# Designing a nanobody against ferredoxin:thioredoxin reductase

The target was ferredoxin:thioredoxin reductase from a Euryarchaeota archaeon: MTAAISDEEIEKHTNTLRNFAKSTGYTLNPDDAFLRIIVIGLLENKKRFGYASCPCRIADGQLEKDKDIICPCVYRDPDLVEYGRCLCGLYVNEDYISGKKGREPIPDRRKTHKMSR

The starting nanobody, numbered sequentially along its chain, was: EVQLVESGGGLVQAGGSLRLSCAASGFYLIFSDTTWYRQAPGKEREWVAAIERGYGTNYADSVKGRFTISRDNSKNTVYLQMNSLKPEDTAVYYCNVEKYPFRRIGEYYWGQGTQVTVSS

The two are predicted to dock like this:
């Protein structure tokens, strides 16, 4: 793996995500340095798999098996409601921003077998 | 190039505290599972604590309630806060990072270790 993703690619994708969130009524994490890290992870996955799967989930690397974790994943809304953020913290809500939520680990809702050590 | 550097070890009296650091370069720890292991002389390497990419944490029974694992994403560093230290905690502490680029075949990286010595 290399850190070959350009600042221009990161900025373009960040702006795409901001516009998408605004137009669909969602809020991105207000920590710009953190947001940049998540964008890098999304872009690396897009290069690796051909689609931007969630960087905090283990992809199978096959589109048919990974549709549920392509950002925005199918788990975003229930995780926002219950925990105030999506798994990686890209999307947040008012409970997260106010500090009321966001400190708890989010249980894996995914039915696909996940790797452990 | 991927590198992991542990630090924060040292000599401390029983009941004292230390904070270990595992600083990563070449990749982001938030996208990885990070585990602390320890190895005392003459013993097998022992799993201590882990922090998952989804922010889940787990602890060995022997350290639960005394040790806290955490991650600072801005510094790309995982910490192990060790409180109420006992002579039995004396060991070399190793940071291990498990990274999965695709498929379930992980890449594993180890730091060089940092010595923790707890005197009576």
């Amino acid at each position: 793996m290399t850190a070959a993703i350009s600042d221009e690619e990161i900025e373009k994708h960040t702006n795409t995500l901001r516009n998408f969130a605004k137009s669909t009524g969602y809020t991105l994490n207000p920590d710009d340095a953190f947001l940049r890290i998540i964008v890098i992870g999304l872009l690396e996955n897009k290069k690796r798999f051909g689609y931007a799967s969630c960087p905090c989930r283990i992809a199978d690397g096959q589109l048919e098996k990974d549709k549920d974790i392509i950002c925005p994943c199918v788990y975003r809304d229930p995780d926002l409601v219950e925990y105030g953020r999506c798994l990686c913290g890209l999307y947040v809500n008012e409970d997260y921003i106010s500090g009321k939520k966001g400190r708890e680990p989010i249980p894996d809702r995914r039915k696909t077998h996940k790797m452990s050590r | 190039e991927v590198q992991l550097v542990e630090s924060g070890g040292g000599l401390v009296q029983a009941g004292g505290s230390l904070r270990l650091s595992c600083a990563a370069s070449g990749f982001y720890l938030i996208f990885s599972d990070t585990t602390w292991y320890r190895q005392a002389p003459g013993k097998e390497r022992e799993w201590v604590a882990a922090i998952e990419r989804g922010y889940g944490t787990n602890y060995a029974d022997s350290v639960k309630g005394r040790f806290t694992i955490s991650r600072d994403n801005s510094k790309n560093t995982v910490y192990l806060q060790m409180n109420s230290l006992k002579p039995e905690d004396t060991a070399v502490y190793y940071c291990n990072v498990e990274k999965y680029p695709f498929r379930r075949i992980g890449e594993y990286y180890w730091g060089q270790g940092t010595q923790v010595t707890v005197s009576s």

All structures and binding outcomes here are computer predictions, not measurements.

## Step 1: R53I/G54D

In the binder's CDR2, R53 rested against target C56 and I58, while G54 grazed target R85, L87 and I106. With R53I/G54D, predicted binding was much weaker, and the starting design remained the current lead. No reliable pose emerged, and the two effects could not be separated.

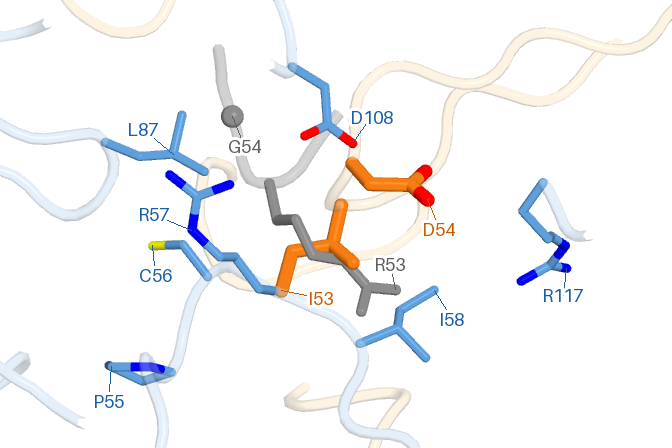
R53I/G54D near target C56, I58 and L87, with old side chains gray, new ones orange and target residues blue. Here and below, any dashes link polar atoms that lie close in one sampled model; the text goes by what most predictions agree on, which may be fewer bonds.

## Step 2: E52A/G54D

This step paired G54D with a replacement of binder E52, which had no lasting target contact. The variant ranked lower and was dropped. Its placement was uncertain, but the shared G54D suggested that aspartate suited position 54 poorly.

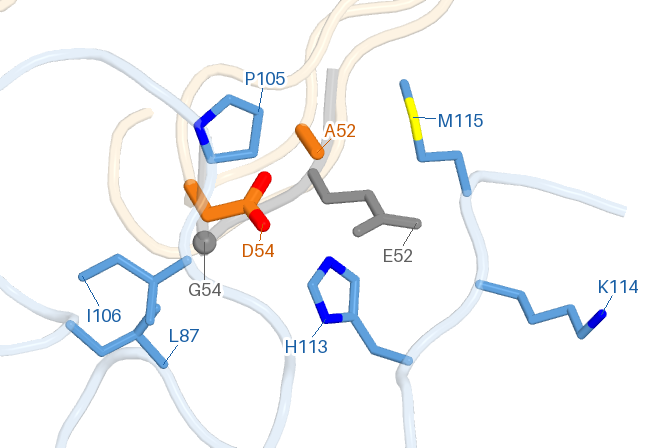
E52A/G54D near target L87, I106 and M115.

## Step 3: G54I/G56D

Two CDR2 glycines gained side chains: G54, and G56, which brushed target P105. Computed binding went down, leaving the lead unchanged. There was no dependable pose, though the loop may have needed glycine's small size or backbone freedom.

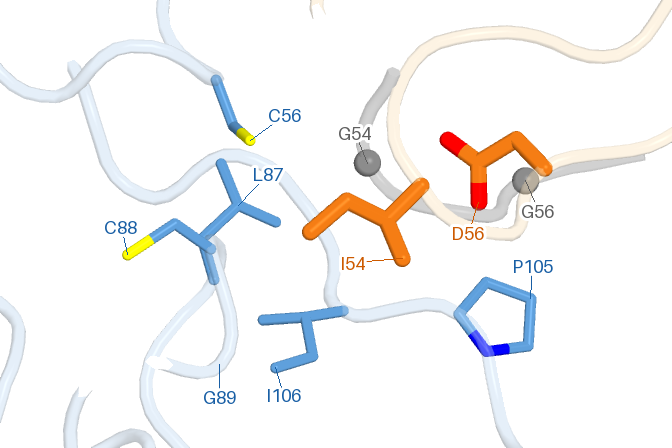
G54I/G56D near target L87, P105 and I106.

## Step 4: D33Q/P101Y/F102R

Binder D33, in CDR1, skimmed target R117. In CDR3, P101 lay against target R48, and F102 against R48 and F49. The modelled interaction got stronger, and this variant became the current lead.

Q33 lightly touched target M115 and R117, Y101 kept R48, and R102 kept F49. Binder W47 now met target R117, and binder R103 formed a backbone-to-backbone hydrogen bond with target A59. CDR3 may have settled more snugly, but no single replacement could be credited.

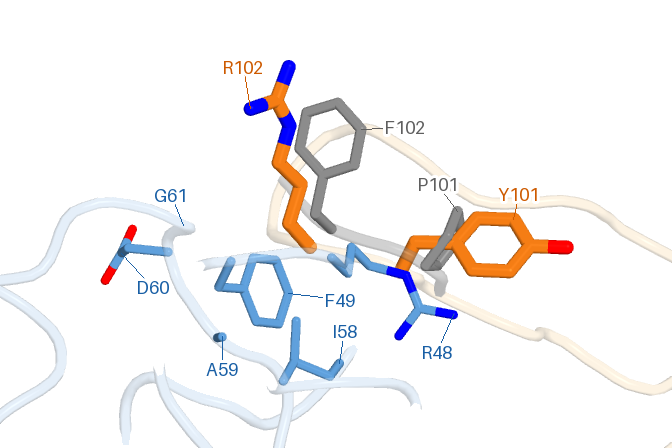
P101Y/F102R near target R48, F49, A59 and D60.

## Step 5: R53T/G54K

Binder R53 still leaned on target C56 and I58, with G54 just reaching target C56 and L87. The pair was computed to be strongly unfavorable and was discarded. No trustworthy pose resulted, and once again a side chain at position 54 accompanied a loss.

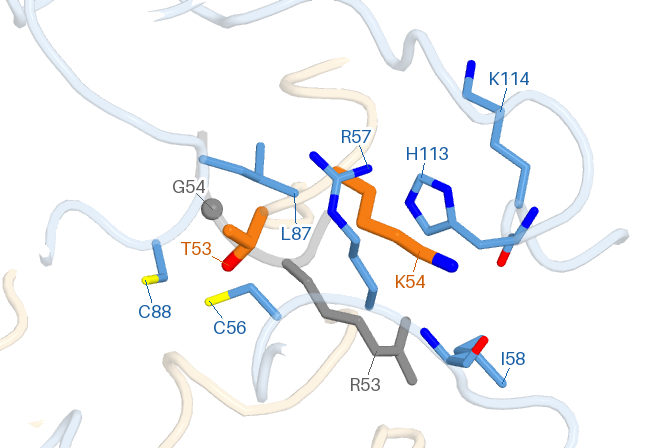
R53T/G54K overlaid on the earlier design's pose, near target C56, I58 and L87.

## Step 6: R53I/R104Y

R53I returned at the contact with target C56 and I58, alongside a replacement of CDR3 R104, which had no persistent target partner. Predicted binding was stronger, and both were carried forward.

I53 added target R57 to its neighbors, while Y104 made no stable contact. A branched hydrocarbon plausibly fitted this patch better than an arginine beside another arginine, although Y104 might have helped indirectly.

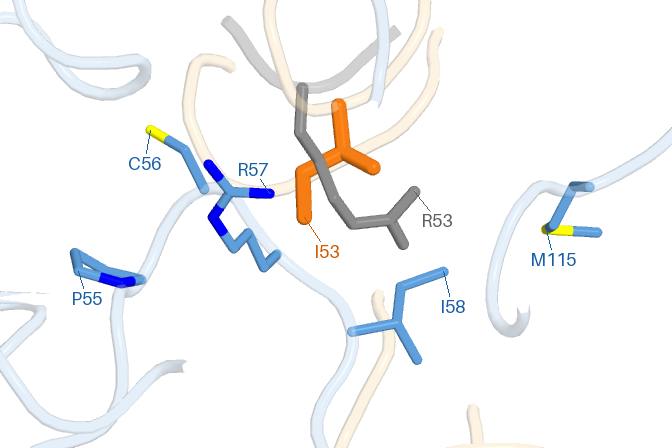
R53I near target C56, R57 and I58.

## Step 7: G56R/N58D

Neither G56 nor N58 in CDR2 consistently touched the target in the current lead. With G56R/N58D the design ranked higher and took over.

R56 brushed target I106, P107, D108 and M115, and binder D58 and E52 both settled against M115. Wider coverage of the target's tail may have explained the gain, perhaps aided by placing a positive charge near D108.

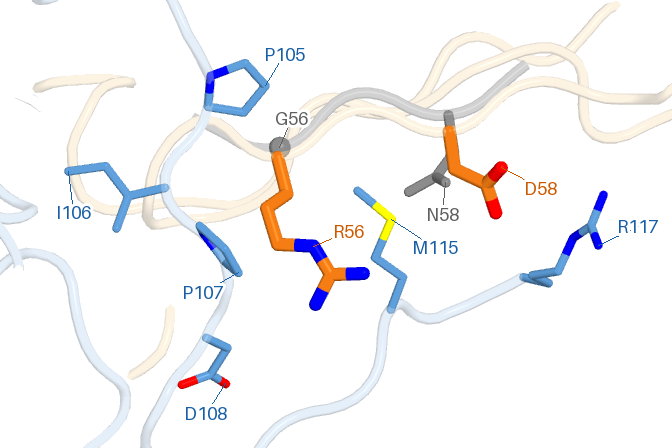
G56R/N58D near target D108, M115 and R117.

## Step 8: Y55R/D58N/Y100H

Binder Y55 lay against target R85, D58 against target M115, and Y100 against target I58. Computed binding went down sharply, so the lead stood. Without a credible pose, the cause stayed open: R55 might have repelled target R85, N58 gave up a charge, and H100 offered less hydrophobic surface.

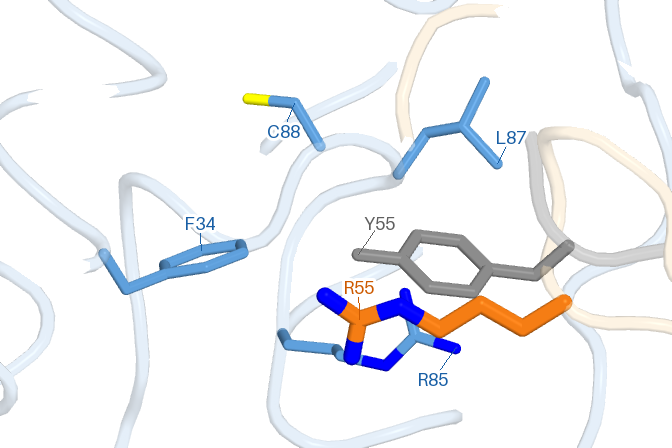
Y55R near target F34, R85 and L87.

## Step 9: G54N

Only binder G54 changed, from a position in light contact with target C56, L87 and I106. The modelled interaction got much weaker, and glycine stayed.

N54 grazed target L87, P105, I106 and D108. Binder Y55 gained target P105, but binder I53 lost target R57. Even a neutral side chain apparently shifted the loop, pointing to a constraint of space or backbone shape.

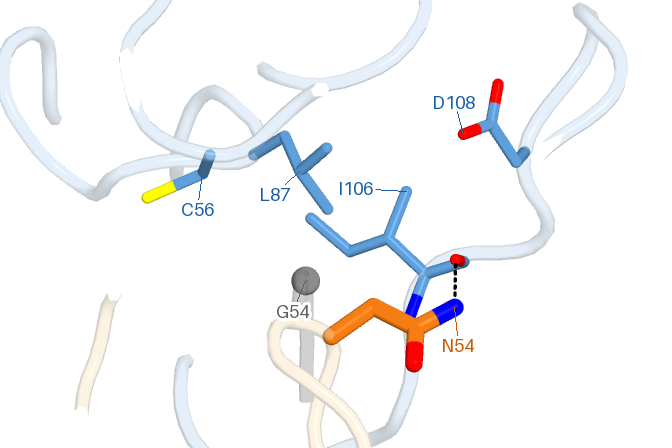
G54N near target C56, L87, I106 and D108.

## Step 10: Y55G

This replacement removed the binder ring that rested on target R85. It was computed to be favorable and joined the lead. G55 only skimmed target P105, so contacts did not explain the gain. A second glycine may have let CDR2 turn more easily.

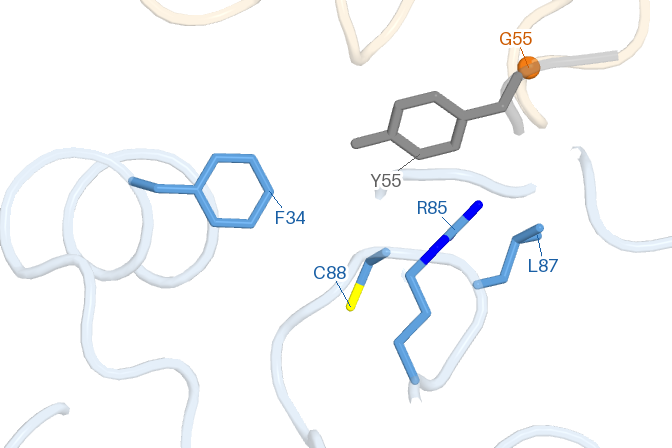
Y55G near target F34, R85 and L87.

## Step 11: I30M

In CDR1, I30 nestled against target F34 and C56. Methionine made predicted binding far weaker and was not kept. The variant had no reliable pose. Since both residues are hydrophobic, isoleucine's compact, branched shape probably mattered.

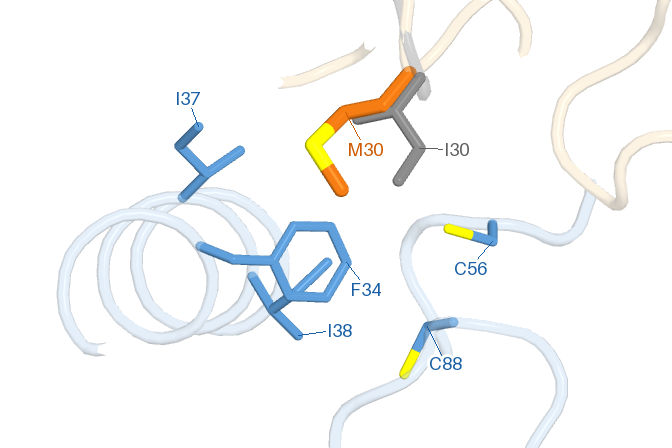
I30M overlaid on the earlier design's pose, near target F34, I37 and C56.

## Step 12: F31R/E98M

Binder F31 sat among target I37, I38, G41, P55 and C56, while CDR3 E98 just reached target S116. The variant ranked far lower and was set aside. Its pose was unresolved. Putting a charge into F31's nonpolar site was the likelier cause, but E98M could have contributed.

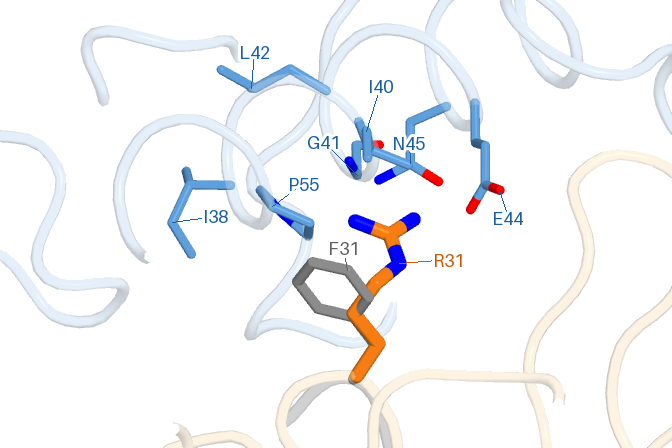
F31R overlaid on the earlier design's pose, near target I38, G41 and P55.

## Step 13: G54D

G54D now came alone, where the binder's glycine grazed target C56 and L87. Computed binding went down steeply, and the lead was retained.

D54 pressed on target L87, close to the like charge of target D108. Binder A50, I53 and N73 lost their respective contacts with target M115, R57 and F34. Repulsion may have added to the damage, but neutral asparagine had also fared badly, so the need for glycine itself was the broader explanation.

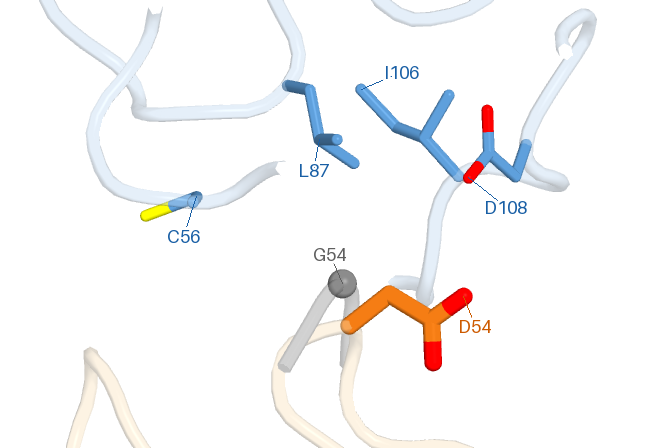
G54D near target C56, L87, I106 and D108.

## Step 14: I53L/Y101K/R102Y

Binder I53 covered target C56, R57 and I58, Y101 met target R48, and R102 met target F49. These replacements were computed to be highly unfavorable, and none was kept.

L53 and Y102 preserved their positions' contacts, and K101 made a backbone hydrogen bond with target R48. Binder Y104 even gained target I58 and H113, plus a hydrogen bond to the T112 backbone. The contacts therefore did not account for the loss.

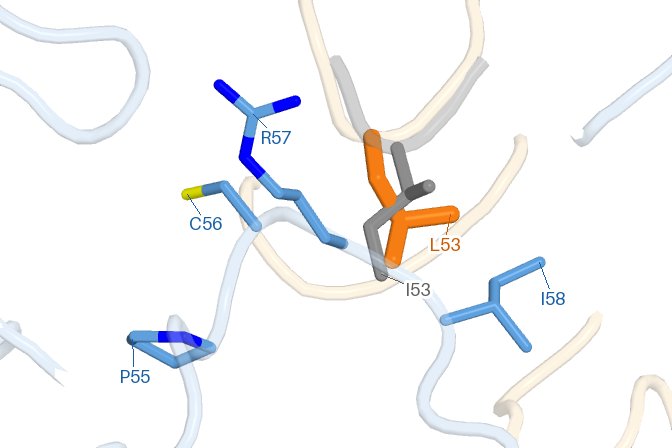
I53L near target C56, R57 and I58.

## Step 15: S32G/E52A

CDR1 S32 had no regular target partner, and CDR2 E52 lay against target M115. The modelled interaction got stronger, making this the current lead.

G32 still made no steady contact, and A52 kept M115. A small nonpolar group may have suited methionine better than a carboxylate did, though G32 could have helped by relaxing CDR1.

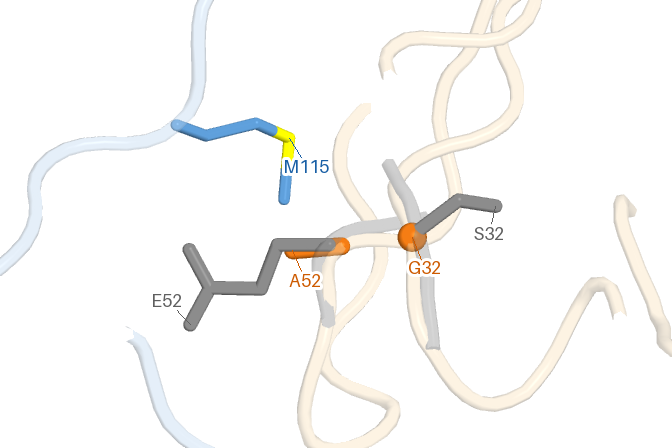
S32G/E52A, with target M115 drawn.

## Step 16: I53R/T57I

Binder I53 spanned target C56, R57 and I58, and binder T57 brushed target M115. Predicted binding was much weaker, so the lead held.

R53 lost target R57, binder I57 still only skimmed M115, and binder A50 lost M115. This agreed with step 6 in suggesting a preference for isoleucine at 53, although neither step isolated it.

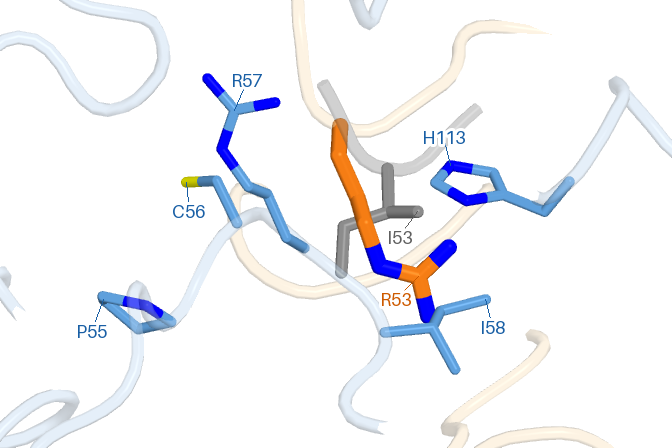
I53R near target C56, R57 and I58.

## The best design

The design from step 15 was best overall, ranking far higher than the start with a confidently predicted interface. It carried S32G/D33Q/E52A/R53I/Y55G/G56R/N58D/P101Y/F102R/R104Y.

Its sequence was: EVQLVESGGGLVQAGGSLRLSCAASGFYLIFGQTTWYRQAPGKEREWVAAIAIGGRTDYADSVKGRFTISRDNSKNTVYLQMNSLKPEDTAVYYCNVEKYYRRYIGEYYWGQGTQVTVSS

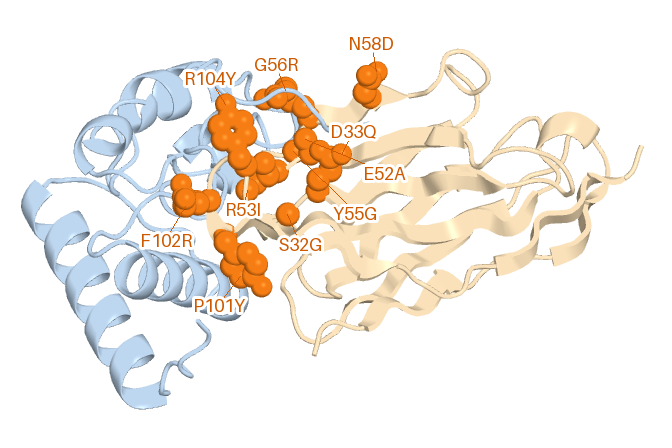
The final complex, with the target pale blue, the binder pale orange and side chains that differ from the start as orange spheres.

## What the target wants from a binder

The predictions favored hydrophobic CDR1 side chains, with Y28, I30 and F31 covering target F34, I37, I38, I40, G41, P55 and C56 between them. Beside these, binder I53 covered target C56 through I58, and binder Y100 also met I58.

The target's tail suited mixed chemistry. Binder A50, A52 and D58 surrounded M115, while R117 lay against binder W47 and formed a salt bridge with D58. Binder Q33 and E98 hydrogen-bonded to target S116. In CDR3, R102 met target F49 and D60, and R103 formed a salt bridge with D60 and hydrogen bonds to the A59 and T112 backbones. Many of these contacts were never tested individually.

The predictions also favored glycine at binder positions 54 and 55. The clearest things to avoid were a side chain at 54, where every variant ranked lower, and methionine at 30. Arginine at 31 or 53 also looked unfavorable, though that evidence came only from combined replacements.